# Nanobody design against a DUF1573 domain-containing protein

The target was a DUF1573 domain-containing protein from an uncultured *Alistipes* species.

Target sequence: MKILPIVLLAVLTACGSRTEKAGVPEEAAAGGRIVAMSDSVRSDTVDLGTIRPGEIIRRDLRLHNGYGVPMVILSVTTSCGCTSVEFDRKPIPAGEDAAFSFRFDSRGFTGYQLKKITLKTSASAEPYALMVTGEIVE

Starting nanobody, numbered sequentially along the chain: QVQLQESGGGLVQPGGSLRLSCAASGSTFSLFLMGWYRQAPGKQRELVAAIDIDGGTYYADSVKGRFTISRDNAKNTVYLQMNSLKPEDTAVYYCTAVSLEREEQYWGQGTQVTVSS

Co-folded model of the target and the binder:
């Protein structure tokens, strides 16, 4: 009696952004930036530089959990429908980093722009803010 | 239509202090994210500080610990207290107001700050 092995195809994919935690960090390859988060560091600024009208600008960041406890990103809100975000909903251990990406759609904007991304986390009652700025130049 | 008017710029020695003011008119000031940008000669305008409707404040790394943004909703005014000024703080300083509801952004005319011996 020959037992035929059943090959179980594991579904390993999730659409959208993923945390790339194996080997080389994303920002090392892409020039990404560490964003420190703690009770004493509640904001950071991301400068997109000069943007041509109609460009969609993606930035890949690393959120550093400096709260001293595991951190879950509970919600992310944006000041403008022109900004969208991608993040991992898994707990981030204390002292570790997680990938965070956002896109800014420059259509319909000109000149210097200020946008805000607000992260609510399990690690603090106080929200964390990313101030996003850039110049759309004709 | 929102109008913004800056004041308080001038010439100051290194290590000195200035307080900038930005008066807003023509709309509900308390519903705006307020900010200060600066533009040094030959450079792009950069964000210096911002203050949200809930009073949360945000600073560029180059000014943290030296500059303080504040707002007085009763006076429709945002302030930038600038202490321990350095020559590299020399720039035109611009007030900005962001209407989150209308997704519109307004600018003042700018005020010159010069830090020089």
């Amino acid at each position: 009696m020959k037992i035929l092995p059943i090959v179980l195809l594991a579904v390993l994919t999730a659409c959208g952004s993923r945390t790339e935690k194996a080997g080389v960090p994303e920002e090392a390859a892409a020039g990404g930036r560490i964003v420190a988060m703690s009770d004493s560091v509640r904001s950071d600024t991301v400068d997109l530089g000069t943007i041509r009208p109609g460009e969609i600008i993606r930035r890949d960041l690393r959120l550093h959990n400096g709260y001293g406890v595991p951190m879950v990103i509970l919600s992310v809100t944006t000041s403008c429908g022109c900004t969208s975000v991608e993040f991992d909903r898994k707990p981030i251990p204390a002292g570790e980093d997680a990938a965070f990406s956002f896109r800014f759609d420059s259509r319909g904007f000109t000149g210097y722009q200020l946008k805000k991304i607000t992260l609510k986390t399990s690690a603090s009652a106080e929200p964390y803010a990313l101030m996003v700025t850039g110049e759309i130049v004709e | 239509q929102v109008q913004l008017q800056e004041s308080g710029g001038g010439l100051v020695q290194p290590g000195g202090s200035l307080r900038l003011s930005c008066a807003a008119s023509g709309s509900t000031f308390s519903l705006f994210l307020m900010g200060w940008y600066r533009q040094a000669p030959g450079k792009q305008r950069e964000l210096v500080a911002a203050i949200d409707i809930d009073g949360g404040t945000y600073y560029a790394d180059s000014v943290k610990g030296r500059f303080t943004i504040s707002r007085d909703n009763a006076k429709n005014t945002v302030y930038l207290q600038m202490n321990s000024l350095k020559p590299e703080d020399t720039a035109v300083y611009y007030c900005t107001a962001v209407s989150l509801e209308r997704e519109e952004q307004y600018w003042g005319q700018g005020t010159q700050v010069t830090v020089s011996s």

All structures and outcomes here were computed predictions, and none was tested experimentally.

## The CDR3 contact patch

The first candidate, E103T/Q105M in CDR3, was predicted to improve binding. E103 had rested against target C80 and hydrogen-bonded to the backbone of target G81, whereas threonine lay against target F109. Q105 had touched target Q113 and hydrogen-bonded to the backbone of target L114. Methionine gave up that bond but packed along target Y112, Q113 and L114. Less polar side chains plausibly suited this aromatic and aliphatic surface, though neither swap was tested alone.

Elsewhere, binder T57 and Y59 gained backbone hydrogen bonds to target S43 and T45, respectively, and binder K64 formed a salt bridge with target D44, while framework Y37 lost several contacts. This candidate became the baseline.

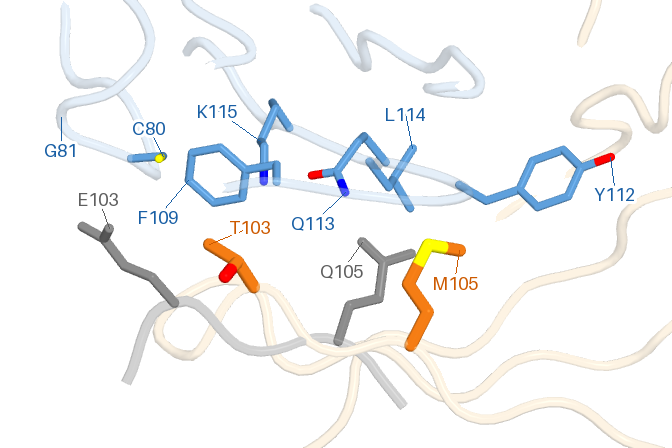
E103T/Q105M near target C80, F109 and Y112 to L114, with old side chains in gray, new ones in orange and target residues in blue. Only one of the repeated predictions is pictured each time, with dashes for its possible hydrogen bonds; some don't hold up in repeat predictions, and the text doesn't count them.

## CDR1, CDR2 and the surface around target K116

L33I/Y59I was predicted to impair binding severely. In the baseline, L33 of CDR1 lay against target L114 and M131, and Y59 of CDR2 made its backbone bond to target T45. The candidate had no reliable pose. Isoleucine branches closer to the backbone than leucine and may have fitted poorly, but either swap could have been responsible.

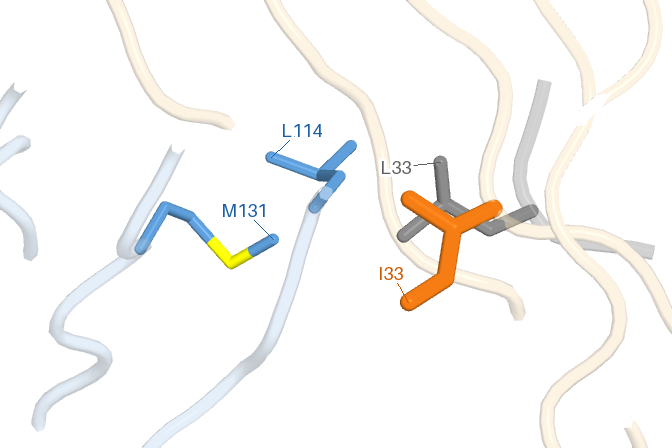
L33I beside target L114 and M131.

For D52F/E101Q, the prediction was also much weaker binding. D52 in CDR2 had formed a salt bridge with target K116, while E101 in CDR3 had no consistent partner. No dependable complex emerged, and the likelier cause was that phenylalanine could not pair with the lysine's charge.

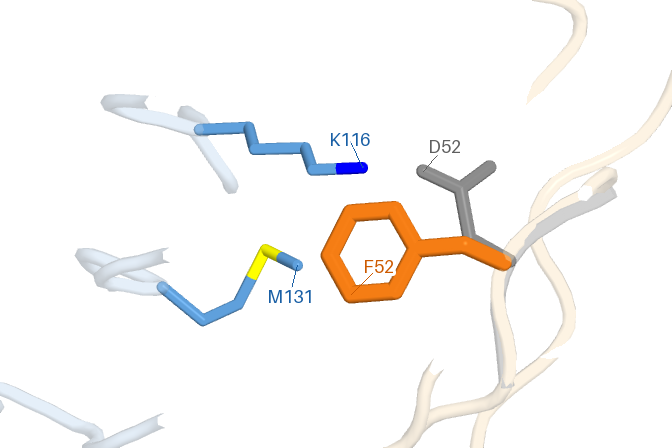
D52F overlaid on the baseline pose, with target K116 and M131.

D52G/Y59F likewise impaired predicted binding greatly and left the nanobody's placement uncertain. Phenylalanine kept the ring at 59 and could in principle have kept the backbone bond to target T45. Suspicion therefore fell on glycine, which removed the carboxylate facing target K116.

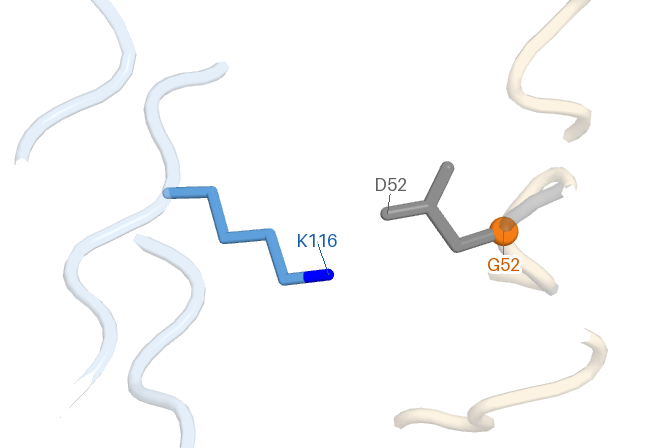
D52G overlaid on the baseline pose, with target K116.

T57V/L100M was predicted to impair binding. In CDR2, valine only grazed target S43, where threonine had made a backbone hydrogen bond. In CDR3, methionine extended leucine's contact with target K116 to K115 as well. That added reach apparently did not offset the losses, which included binder Y59's bond to target T45 and binder L33's contact with target M131.

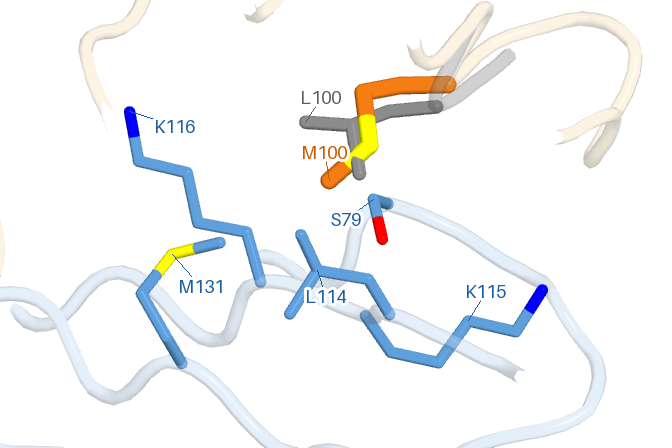
L100M near target S79, L114, K115, K116 and M131.

A large loss of binding was predicted for D52P/Y58L. Y58 in CDR2 had lain against target S43, A129 and M131 and hydrogen-bonded to target K116. Both swaps thus removed polar partners of that lysine, and proline may also have strained the loop. No trustworthy pose was found.

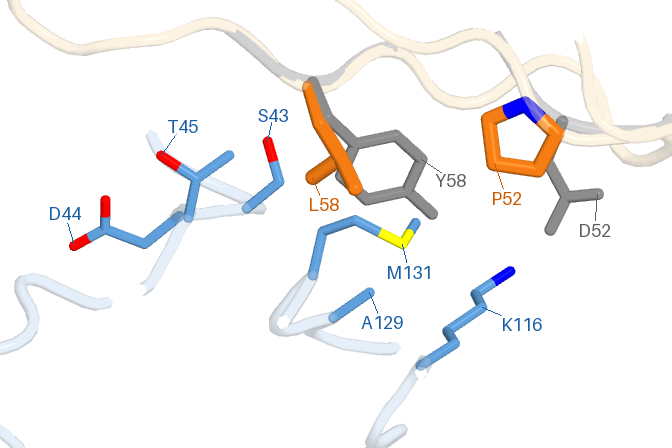
D52P/Y58L overlaid on the baseline pose, with target S43 to T45, K116, A129 and M131.

D52L/Y59I was expected to impair binding sharply, again without a credible complex. Leucine resembles aspartate in shape but cannot form its salt bridge to target K116, which suggested that charge mattered. However, the accompanying swap, at the residue that had bonded to target T45, prevented a firm assignment.

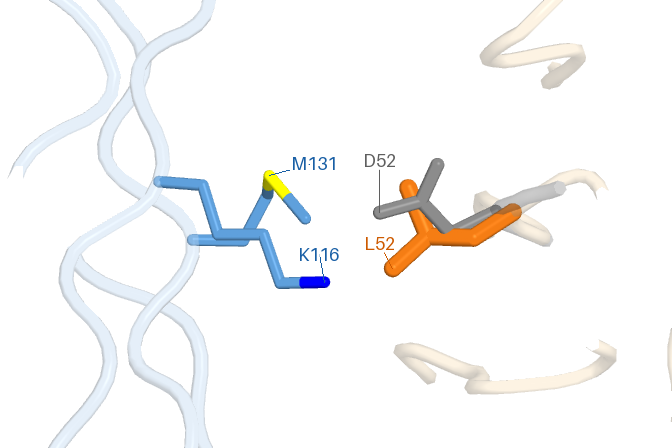
D52L overlaid on the baseline pose, with target K116 and M131.

## CDR2 and target S43 to T45

With L33M/Y58Q, predicted binding fell steeply. M33 kept leucine's contacts with target L114 and M131 and also reached target K116. Q58 still touched target S43 and M131 but lost the tyrosine's contact with A129 and its bond to K116. The backbone bonds from binder T57 and Y59 disappeared too, so flexible glutamine may have supported this edge less well than a ring.

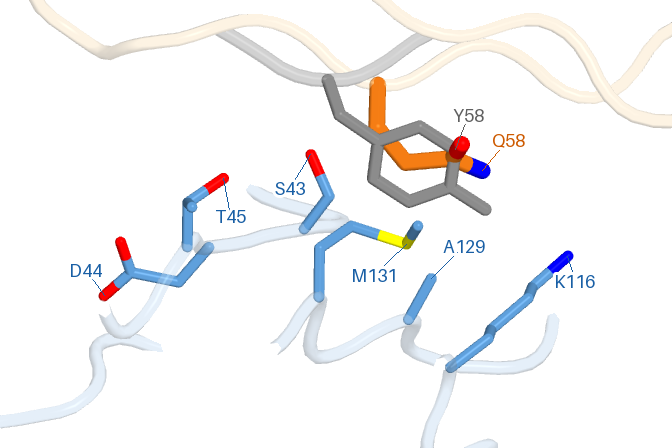
Y58Q among target S43 to T45, K116, A129 and M131.

Y58W/Y59N was predicted to impair binding strongly. Tryptophan packed against target S43, T45 and M131 and hydrogen-bonded to T45, but lost target K116 and A129. N59 made no lasting contact. Farther away, framework Q44 and R45 lost their bonds to target E135 and Y112, respectively. The larger ring may have shifted the whole nanobody, although its effect could not be separated from the asparagine's.

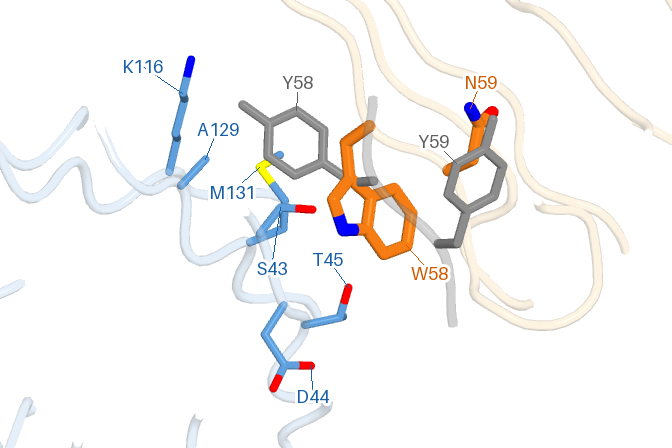
Y58W/Y59N with target S43 to T45, K116, A129 and M131.

L31F/T57A impaired predicted binding. Position 31 in CDR1 had no stable target contact with either side chain, while alanine at 57 lost the backbone bond to target S43 and scarcely reached it. Binder F32 gained contacts with target S79 and K116 as binder L100 left K116. Since both alanine and valine at 57 accompanied a setback, threonine's hydroxyl may have helped to organize the loop.

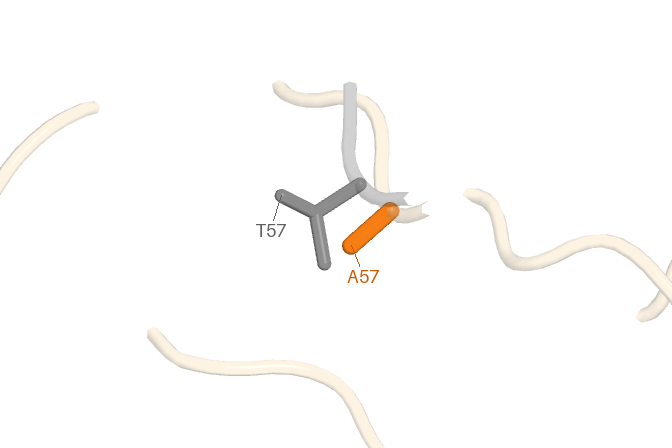
T57A, with no target residue near enough to be drawn.

D52M/Y58M was predicted to impair binding, and the nanobody adopted a different pose. M52 lay against target S122, and M58 against target L74 and K120. The original salt bridge and hydrogen bond to target K116 were gone, so these contacts probably reflected the loss of an anchor at the original site.

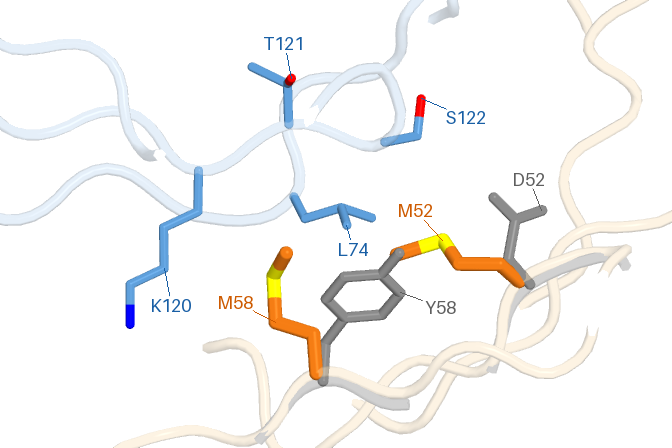
D52M/Y58M with the baseline binder overlaid on the new pose, near target L74 and K120 to S122.

## CDR3 and the surrounding loops

F29Y/T103E was predicted to weaken binding considerably. Position 29 in CDR1 had no regular target contact before or after. The restored glutamate at 103 left target F109 for C80 and formed a salt bridge with target K115. Meanwhile, binder Y59 lost its bond to target T45, and binder L100 lost contact with target K116.

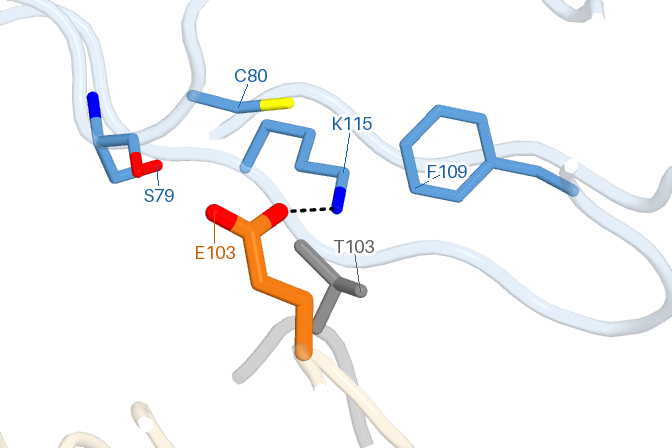
T103E near target S79, C80, F109 and K115.

V98M/T103E also brought a large predicted impairment. Methionine at 98 in CDR3 touched target L114 as valine had, and this time E103 kept target F109 while pairing with K115. The contacts did not explain the decline. The shared swap in these two candidates suggested a preference for threonine, perhaps because shielding a carboxylate from water cost more than the salt bridge returned.

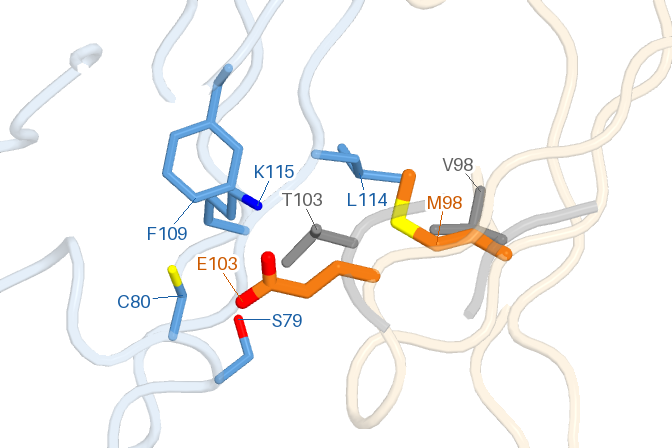
V98M/T103E with target S79, C80, F109, L114 and K115.

For D54Y/E101Q, binding was predicted to be greatly impaired, and no reliable pose was obtained. D54 in CDR2 had only brushed target K116, and E101 had lacked a steady partner. Both swaps removed negative charge, which may have reduced attraction to the target's lysines. The result also cautioned against treating E101Q as harmless in its earlier pairing with D52F.

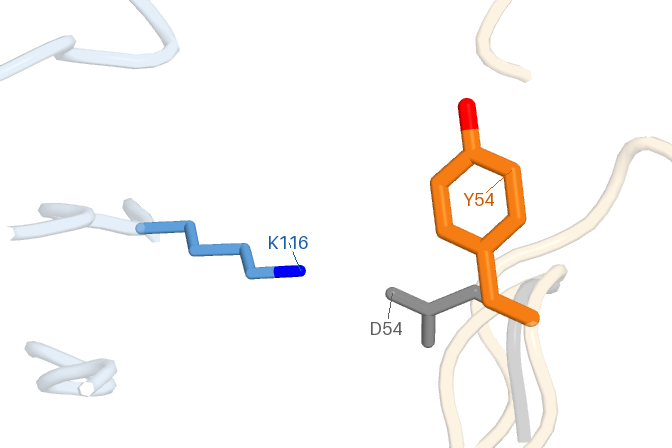
D54Y overlaid on the baseline pose, with target K116.

## The CDR2 edge at positions 57 to 59

Y58M/Y59N was predicted to impair binding. Methionine retained target S43 and M131 but lost A129 and the bond to K116, while asparagine only skimmed target T45. Binder K64 lost its salt bridge to target D44, and binder L33 and V98 lost hydrophobic contacts. Methionine offered no strong hydrogen-bonding group to compensate, which may have loosened this edge.

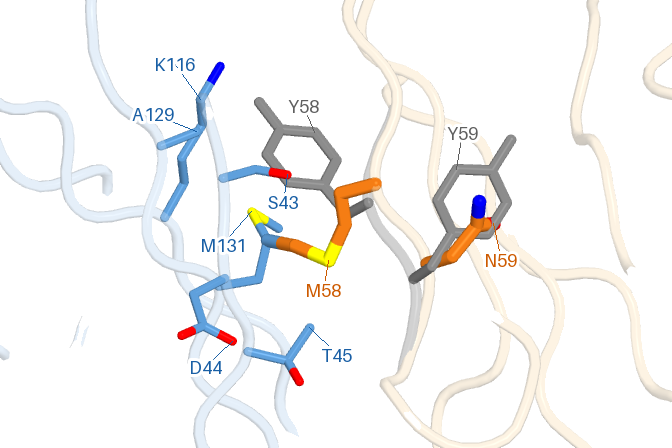
Y58M/Y59N beside target S43 to T45, K116, A129 and M131.

T57I/Y58D caused a severe predicted impairment, with no convincing pose. The swaps replaced the threonine whose backbone bonded to target S43 and the ring that covered target A129 and M131. Aspartate could not supply that packing and may have been repelled by nearby target D44.

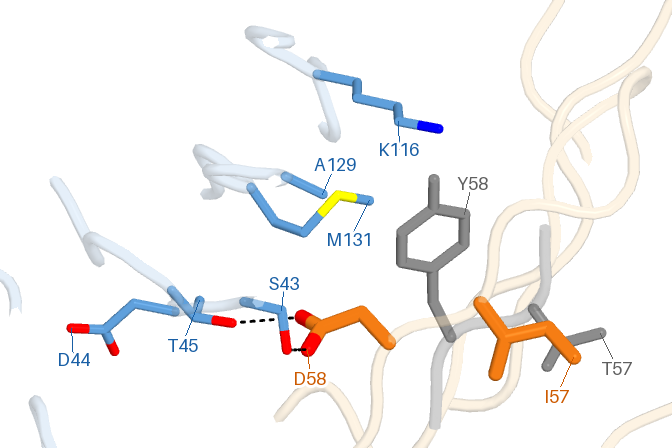
T57I/Y58D overlaid on the baseline pose, with target S43 to T45, K116, A129 and M131.

Y58H/Y59G was predicted to improve binding. Histidine gave up target K116 and A129 but hydrogen-bonded to target S43 and T45, while packing against both of them, D44 and M131. Glycine barely reached target S43, and the backbone bonds from binder positions 57 and 59 were lost, so neither was indispensable. Binder K64 gained a bond to the backbone of target S43, and framework L47 gained contact with target L114. A compact polar ring plausibly suited this hydroxyl-rich stretch, with glycine perhaps letting it settle, but neither swap was isolated. Both were retained.

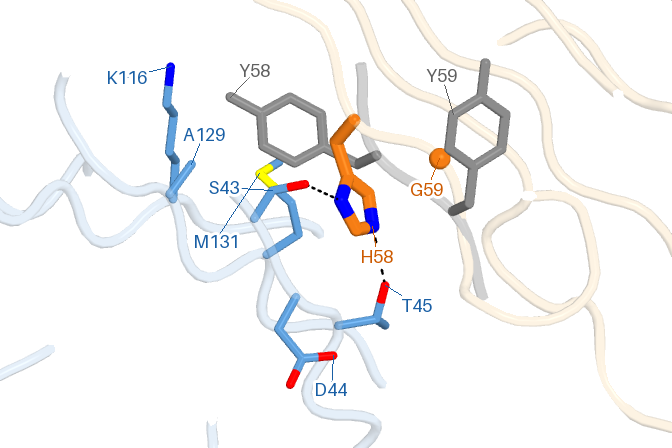
Y58H/Y59G with target S43 to T45, K116, A129 and M131.

## The complete interface

The best design carried Y58H/Y59G/E103T/Q105M. It had a confidently modelled interface and was predicted to bind better than the starting nanobody.

Final sequence: QVQLQESGGGLVQPGGSLRLSCAASGSTFSLFLMGWYRQAPGKQRELVAAIDIDGGTHGADSVKGRFTISRDNAKNTVYLQMNSLKPEDTAVYYCTAVSLERTEMYWGQGTQVTVSS

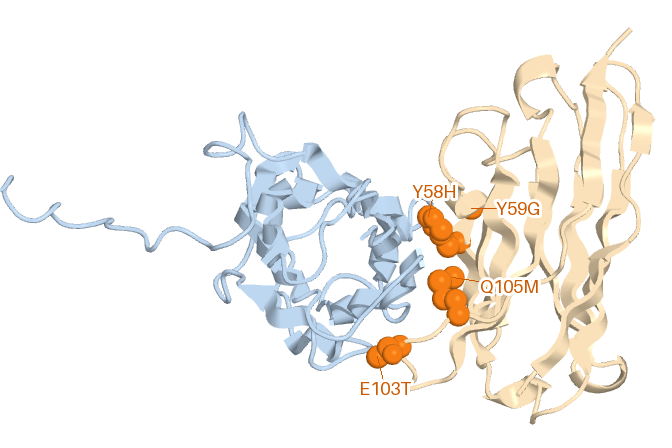
The final complex, with the target in pale blue, the binder in pale orange and side chains differing from the start as orange spheres.

The predictions favored aspartate at binder position 52, opposite target K116. Every candidate that replaced it lost or changed the pose, although each carried a second swap. At position 58 they favored a modest ring able to pack and hydrogen-bond, best seen with histidine alongside G59. In CDR3 they favored small, neutral T103 against target F109 and flexible, hydrophobic M105 along target Y112 to L114.

The unchanged framework supplied much of the remaining interface. Binder L47 covered target L114 and M131, assisted at L114 by V98 of CDR3, while binder R45 and W107 packed against target Y112. Binder Y37 hydrogen-bonded to target T133, and binder Q44 to target T50 and E135.

With the caveat that all swaps came in pairs, the predictions argued against removing the acidic residues at binder positions 52, 54 and 101, restoring glutamate at 103, or placing nonpolar side chains at 57. They also disfavored tryptophan or side chains without a ring at 58.